A phenylalanine, flanked by an alanine and an arginine on one helix, marks the site examined here on an antibiotic biosynthesis monooxygenase from Pseudomonadota. A second helix, strands and loops complete the site. The binder was a helical minibinder of 81 residues. Every structure and binding effect described here was computed, and none was measured.

Target sequence: MIEGLGFCVLYRARVHPDKESKYVAAWSRLTLRLRAERGALGSRLHRGGDGLWYAYAQWPSEEARAAAFRLPSVDPAAEAEVVDSIIEYFPEIHLDPVEDHLVPITSPLTM

Starting binder sequence: MEEEKKLRKKLKKQLKKFIRKYRENGGDGEALMNIAREFYNYFYDTSPDLAKLFEKITGDYTMFYYTIVKMVRKVLKEEEQ

Computed backbone of the complex, before any changes:
Amino acid sequence: MIEGLGFCVLYRARVHPDKESKYVAAWSRLTLRLRAERGALGSRLHRGGDGLWYAYAQWPSEEARAAAFRLPSVDPAAEAEVVDSIIEYFPEIHLDPVEDHLVPITSPLTM
Amino acid sequence: MEEEKKLRKKLKKQLKKFIRKYRENGGDGEALMNIAREFYNYFYDTSPDLAKLFEKITGDYTMFYYTIVKMVRKVLKEEEQ
């Protein structure tokens, strides 16, 4: 049982092959601003071996994410690029973390 | 005939009326995501039972939100022609 990870969600999408670089760049800008300005706890983007793209994300609660969606977009241009790059959306999957033994990624502290 | 198809057409009609009123009230009618966000919030505020129905039809509220974004994009392109 893992406490303190909040609401964990996996987004799934098929991305246009010709727009993958734009997708990654726009997704990163949007995600960083969601973390800085809307209370998101971060996200990791993955290219799946099955050809889909997967974004694992954490929020303090599902209510916190819903509240963030009630506010104006933190980056309308980045969000529009993300949407434009996606061919097909799949239903999100809600995850309940049970065990976590990941090795943390070491990075410089931001100033 | 598909019930979802009829509901999507109804949603599009409401969106067109919203965009017109949004522009008349000084909103930025050319900003795709701003319009989508404003309409998403407006729809939940004024028609919450219908909004929940669309959530169920599309799968979840994220899928419903992206459906609105696609409709806004389509309506804006149609008006440019």
């Amino acid at each position: 049982m893992i406490e303190g990870l909040g609401f964990c969600v996996l987004y799934r999408a098929r991305v246009h092959p010709d727009k993958e670089s734009k997708y990654v760049a726009a997704w990163s800008r949007l995600t960083l601003r969601l973390r800085a300005e809307r209370g998101a706890l971060g996200s990791r983007l993955h290219r799946g071996g099955d050809g889909l793209w997967y974004a694992y994300a954490q929020w303090p609660s599902e209510e916190a994410r819903a509240a963030a969606f009630r506010l104006p977009s933190v980056d309308p241009a980045a969000e529009a690029e993300v949407v434009d790059s996606i061919i097909e959306y799949f239903p999100e999957i809600h995850l309940d973390p049970v065990e976590d033994h990941l090795v943390p990624i070491t990075s410089p502290l931001t100033m | 005939m598909e019930e979802e198809k009829k509901l999507r057409k109804k949603l599009k009609k409401q969106l067109k009326k919203f965009i017109r009123k949004y522009r008349e009230n000084g909103g930025d009618g050319e900003a795709l995501m701003n319009i989508a966000r404003e309409f998403y919030n407006y729809f939940y505020d004024t028609s919450p039972d219908l909004a929940k129905l669309f959530e169920k039809i599309t799968g979840d509220y994220t899928m419903f939100y992206y459906t609105i974004v696609k409709m806004v994009r389509k309506v804006l392109k149609e008006e440019e022609q």

The starting design could not be placed on the target with confidence. Edits always name binder residues, and each step was built on and compared with the best design to that point, the current lead.

## Step 1: Y44→E

In the Y44→E variant, predicted binding was stronger than in the starting design. The new glutamate, on binder helix 2, only grazed the target's R70. An acid near an arginine plausibly helped, but with no reliable earlier pose, the benefit of removing the tyrosine could not be separated from that of adding charge. The variant became the current lead.

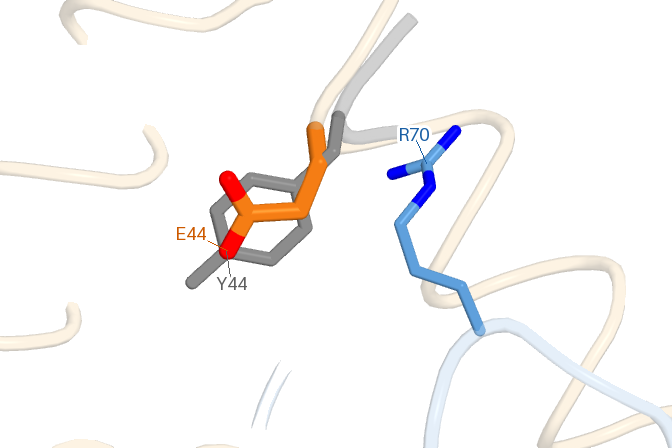
Y44→E beside the target's R70, with the old side chain in gray, the new one in orange and target residues in blue. Here and below, any dashes link polar atoms that lie close in one sampled model; the discussion ignores those that don't recur across predictions.

## Step 2: D60→I and V69→Q

Calculations indicated that D60→I with V69→Q strongly disfavored complex formation, and no reliable pose remained. The binder's loop residue D60 had lain against the target's E92 and hydrogen-bonded to its backbone, despite their like charges. V69, on helix 4, had packed against the target's V83. Isoleucine cannot make that side-chain hydrogen bond, and glutamine put a polar group at a hydrophobic contact, so either could have been responsible. Both were dropped.

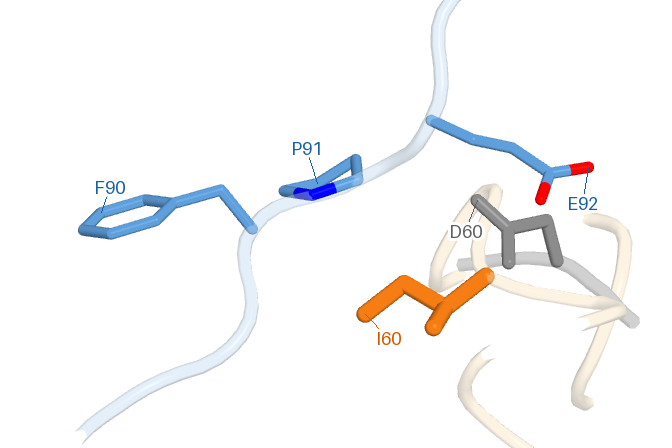
D60→I near the target's F90, P91 and E92.

## Step 3: L32→Y and Y61→L

L32→Y and Y61→L together yielded a tighter predicted binder. On helix 2, L32 had only brushed the target's A80, whereas tyrosine packed against it and reached the target's D84 with a hydrogen bond. On helix 4, leucine kept the old contact with the target's F69 and added A66. The binder's Y40 also settled against F69, and its N41 hydrogen-bonded to the target's R70. Either edit could have driven the gain, and both were carried forward.

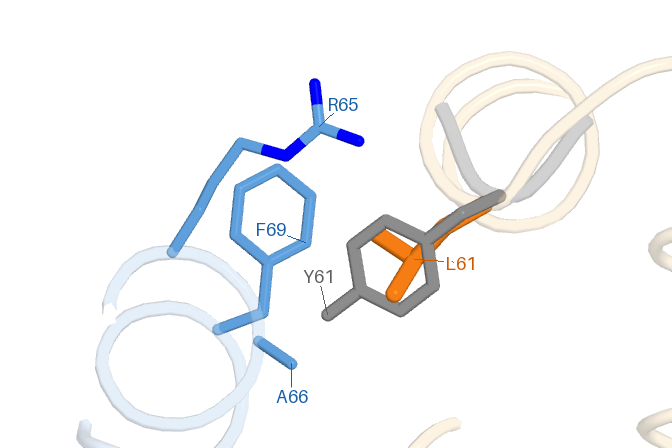
Y61→L near the target's R65, A66 and F69.

## Step 4: E24→K and T58→A

As a result of E24→K and T58→A, much predicted affinity was lost, along with any trustworthy pose. Neither E24 on helix 1 nor T58 on helix 3 had touched the target consistently, so the contacts did not explain the result. The current lead stayed.

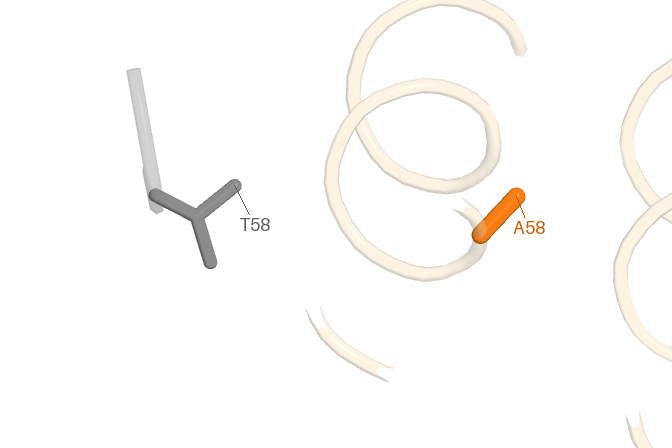
T58→A, with the variant laid onto the earlier design's pose and no target residue close enough to draw.

## Step 5: Y32→F and Y65→L

In the variant with Y32→F and Y65→L, modelled binding was far weaker than in the current lead, and the pose became uncertain. Y32 had hydrogen-bonded to the target's D84. Y65, on helix 4, had packed against the target's F69 and E79 and hydrogen-bonded to E79. Removing both hydroxyls probably left these acids without their partners, though the loss of the ring at position 65 may also have mattered. Both tyrosines were retained.

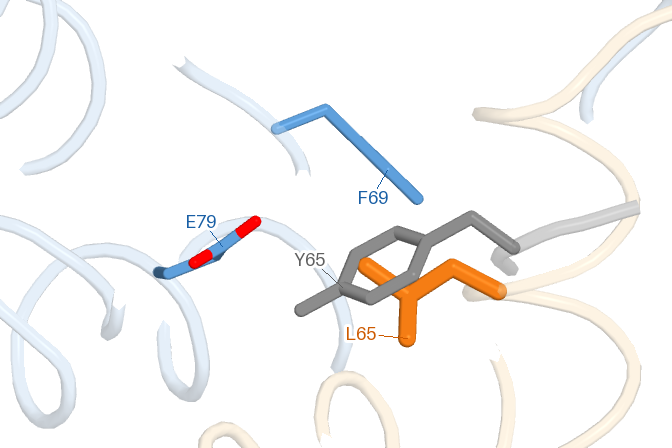
Y65→L beside the target's F69 and E79.

## Step 6: M33→I and T46→N

Calculations indicated that M33→I with T46→N favored complex formation. Isoleucine on helix 2 covered the same target residues as methionine: P76, E79 and A80. Position 46, on the same helix, made no lasting contact before or after. A less flexible side chain at position 33 may have cost less to fix in place, but the contacts themselves offered no explanation. Both edits joined the current lead.

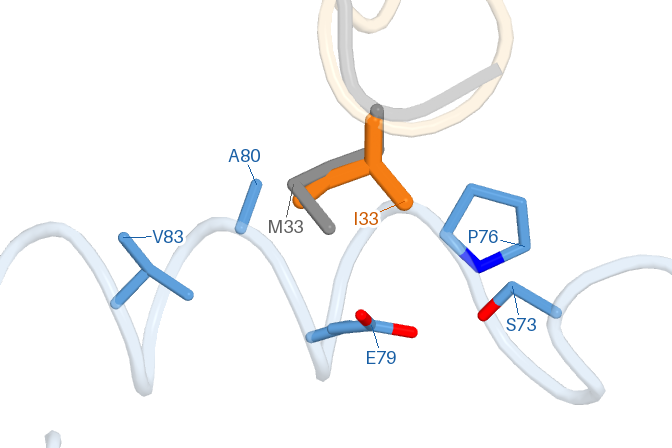
M33→I among the target's S73, P76, E79, A80 and V83.

## Step 7: R37→L and Y40→E

R37→L and Y40→E yielded a far looser predicted binder with no dependable pose. From helix 2, R37 had hydrogen-bonded to the backbone of the target's L71, packed against P72 and S73, and formed a salt bridge with E79. Leucine could supply neither polar interaction. Glutamate at position 40 meanwhile put a charge where a ring had rested on the target's F69. Either change could have been costly, and neither was kept.

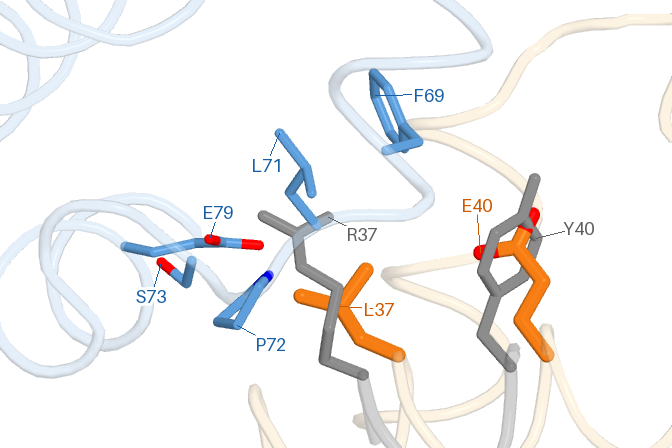
R37→L and Y40→E, laid onto the earlier design's pose, near the target's F69, L71, P72, S73 and E79.

## Step 8: L61→W

With L61→W, predicted affinity was essentially neither gained nor lost. Tryptophan kept the contact with the target's F69 and exchanged A66 for R65. The binder's N41 lost its hydrogen bond to the target's R70 backbone, and its T62 left the target's Y11. The larger ring seemed to be accommodated without net benefit, so leucine stayed.

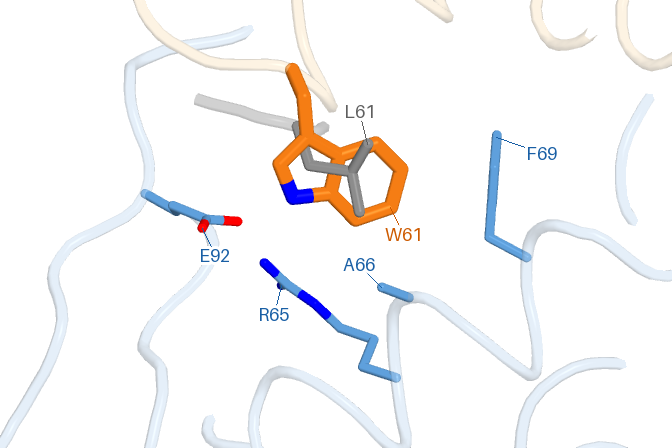
L61→W near the target's R65, A66, F69 and E92.

## Step 9: Y32→L and Y65→F

In the variant with Y32→L and Y65→F, predicted binding was weaker than in the current lead. Leucine lost steady contact with the target, while phenylalanine held the target's F69 but released E79. The binder's N34, R37 and L61 also lost contacts. A pose survived, unlike in step 5, possibly because position 65 kept its ring. Both steps suggested that the hydroxyls mattered, although neither tested one alone. The edits were discarded.

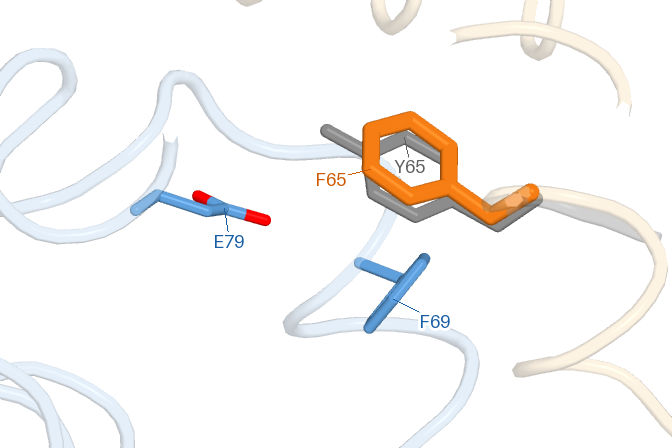
Y65→F beside the target's F69 and E79.

## Step 10: L61→Q

Calculations indicated that L61→Q was about neutral toward complex formation. Glutamine gave up the packing on the target's A66 and F69 and only skimmed R65. The binder's N41 moved its backbone-directed hydrogen bond from the target's R70 to F69. Since tryptophan had also been tolerated, this side chain appeared to contribute less than its contacts suggested. The current lead was unchanged.

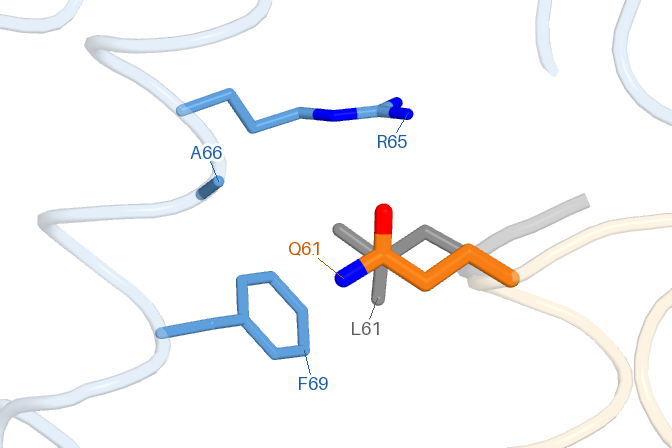
L61→Q near the target's R65, A66 and F69.

## Step 11: L50→E, T62→A and M63→P

L50→E, T62→A and M63→P together yielded a tighter predicted binder. Position 50, on helix 3, had no consistent target contact in either form. On helix 4, alanine kept threonine's contact with the target's Y11, added Y89 and hydrogen-bonded to E92 through its own backbone. Proline retained methionine's contacts with the target's Y89 and P91, trading F90 for E92.

The binder's G59 gained a backbone-to-backbone hydrogen bond with the target's E92, while its D60 lost the bond to that backbone and came near another target acid, E62. Proline suits the first turn of a helix and may have helped arrange this stretch, but no edit was isolated. All three were carried forward.

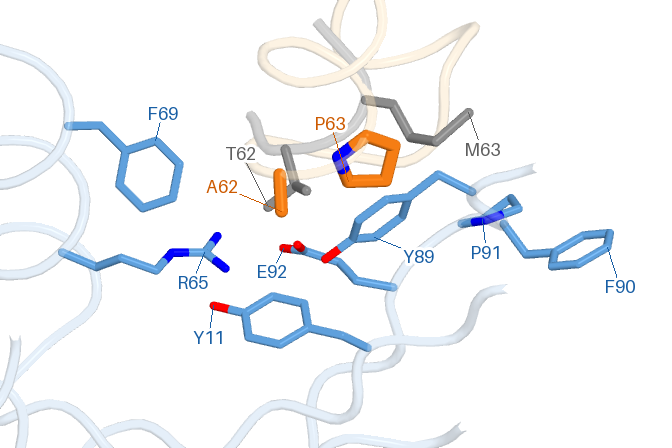
T62→A and M63→P near the target's Y11, F69, Y89, P91 and E92.

## Step 12: D60→A and P63→T

As a result of D60→A and P63→T, predicted affinity fell sharply. Alanine still touched the target's E92 and removed the like-charge pairing with E62 and E92. Threonine, however, made only glancing contact along the target's Y89 to E92, and the binder's G59 lost its backbone hydrogen bond. The binder's L61 also left the target's R65, while Y66 gained E79. Disturbed backbone geometry may have outweighed any electrostatic relief. Both edits were dropped.

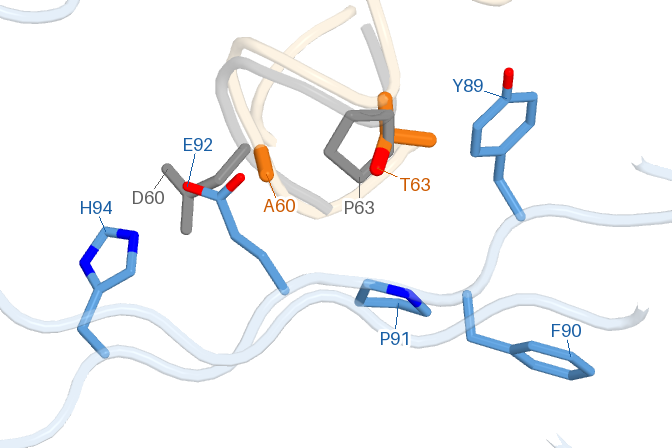
P63→T and D60→A near the target's Y89, F90, P91, E92 and H94.

## Step 13: A31→G and T58→E

In the variant with A31→G and T58→E, modelled binding was about as strong as in the current lead. Loop position 31 made no stable target contact, and position 58 just brushed the target's P91 with either side chain. The binder's L61 slipped off the target's R65 at no evident cost. These peripheral edits were not kept.

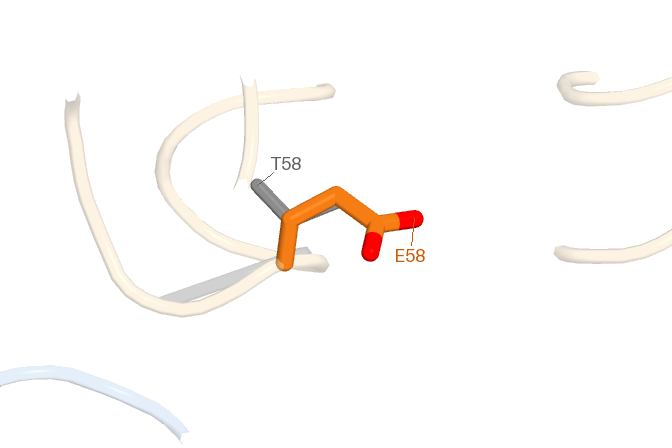
T58→E, with no target residue close enough to draw.

## Step 14: R37→K and D60→G

Calculations indicated that R37→K with D60→G favored complex formation. Lysine preserved the hydrogen bonds to the backbone of the target's F69 and L71 and packed against L71. It gave up arginine's packing on F69, P72 and S73 and the salt bridge to E79, which suggested those were dispensable.

Glycine removed the acid near the target's E62 and E92. The binder's L61 gained a backbone hydrogen bond to E92, and its A62 reached the target's F69. Charge removal had not sufficed in step 12, so glycine's backbone freedom or the retained proline may have mattered. Both edits entered the current lead.

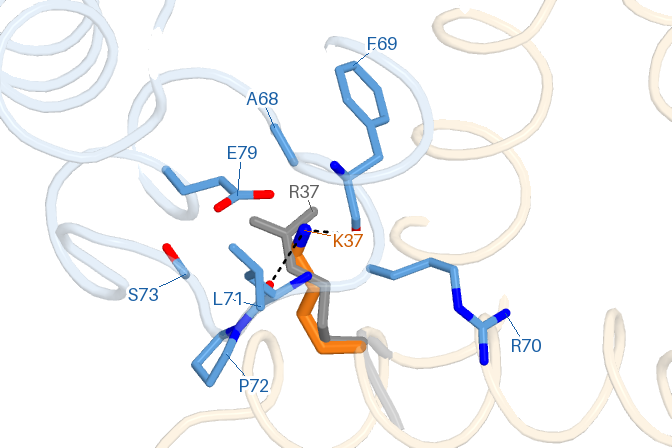
R37→K near the target's F69, R70, L71, P72, S73 and E79.

## Step 15: K37→Y, N41→Y and A62→V

K37→Y, N41→Y and A62→V yielded a looser predicted binder. Y37 spread over the target's L71, P72, S73 and E79 and hydrogen-bonded to E79, but lost lysine's bonds to the target backbone. Y41 still packed against the target's R70, with its hydrogen bond moving from the R70 backbone to that of L71.

Valine added contact with the target's Y89, but positions 61 and 62 both lost their backbone bonds to E92, and the binder's Y65 lost its bond to the target's E79. The extra packing apparently did not repay these polar losses. None of the edits was kept.

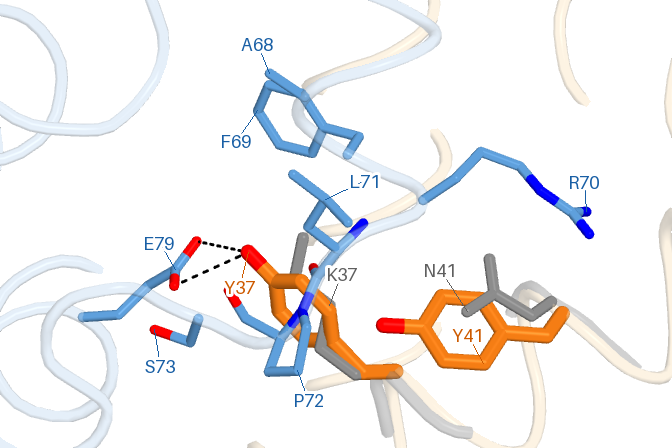
K37→Y and N41→Y near the target's F69, R70, L71, P72, S73 and E79.

## Step 16: Y66→F

With Y66→F, predicted affinity was about unchanged. On helix 4, phenylalanine kept the packing against the target's V83 and Y89 and added I86. The binder's Y32 gained a hydrogen bond to the target's A80 backbone, and its A62 touched Y89. The hydroxyl at position 66 had made no hydrogen bond to the target, which probably explained why it could be spared. Tyrosine stayed.

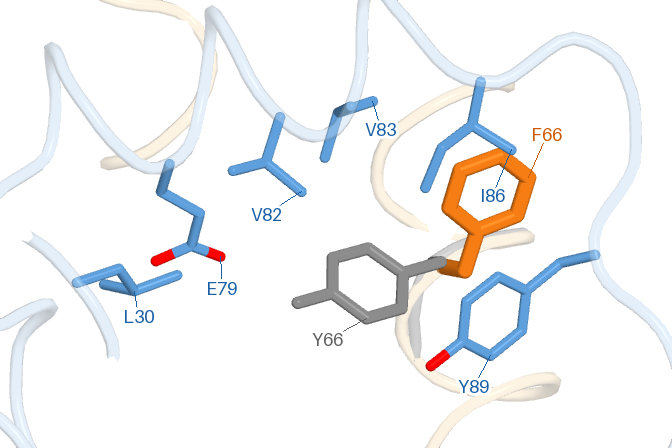
Y66→F among the target's L30, E79, V82, V83, I86 and Y89.

## Step 17: I33→N and P63→L

In the variant with I33→N and P63→L, predicted binding was weaker than in the current lead. Asparagine kept only the target's P76, losing E79 and A80. Leucine moved from the target's P91 and E92 to Y89. The binder's Y32 exchanged its bond to the target's D84 for one to the P76 backbone, and the salt bridge between binder E44 and target R70 disappeared. Either edit may have shifted the binder, and both were discarded.

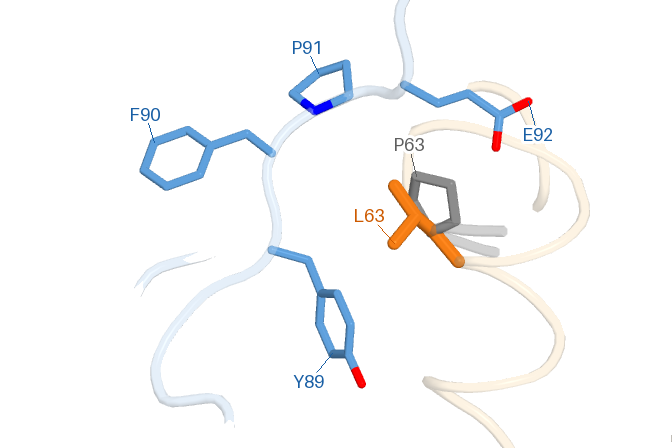
P63→L near the target's Y89, F90, P91 and E92.

## What the predictions favored

The best design came from step 14. It carried L32→Y, M33→I, R37→K, Y44→E, T46→N, L50→E, D60→G, Y61→L, T62→A and M63→P, and its predicted binding was far better than at the start, with a confidently modelled interface.

Final binder sequence: MEEEKKLRKKLKKQLKKFIRKYRENGGDGEAYINIAKEFYNYFEDNSPDEAKLFEKITGGLAPFYYTIVKMVRKVLKEEEQ

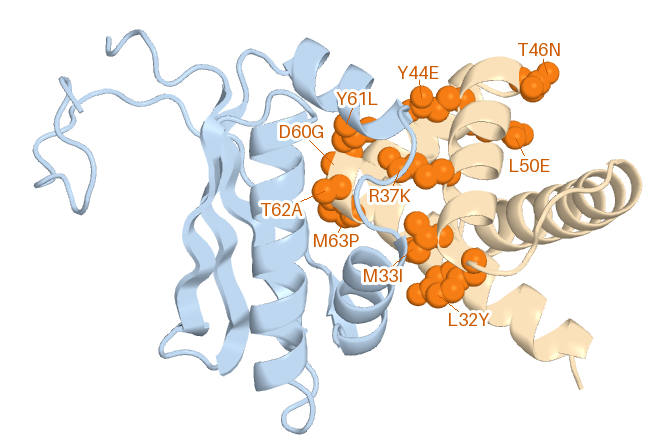
The final complex, with the target in pale blue, the binder in pale orange and side chains that differ from the start as orange spheres.

The predictions favored nonpolar cover for the target's F69, supplied by the binder's Y40, L61, A62 and Y65, although position 61 also tolerated tryptophan and glutamine. They favored tyrosines at binder positions 32 and 65, able both to pack and to hydrogen-bond to the target's D84 and E79. Hydrophobic side chains suited the rest of that target helix, with the binder's I33 over P76 and A80, and its V69 and either tyrosine or phenylalanine at 66 against V83.

Polar contacts framed this packing. The binder's K37 and N41 hydrogen-bonded to the target backbone from F69 to L71, and its K70 to the backbone of I86. The binder's E44 and D45 paired with the target's R70, and its R73 with D84. At the start of helix 4, the predictions favored G60, A62 and P63, a compact stretch in which the backbone of binder residues 59, 61 and 62 bonded to the target's E92.

The changes to avoid were removing both hydroxyls at binder positions 32 and 65, putting leucine or tyrosine at 37, swapping P63 for threonine or leucine, enlarging A62 to valine, and making positions 33 or 69 polar or position 40 acidic. Each was tested only alongside other edits, so these cautions remained inferences about predicted binding.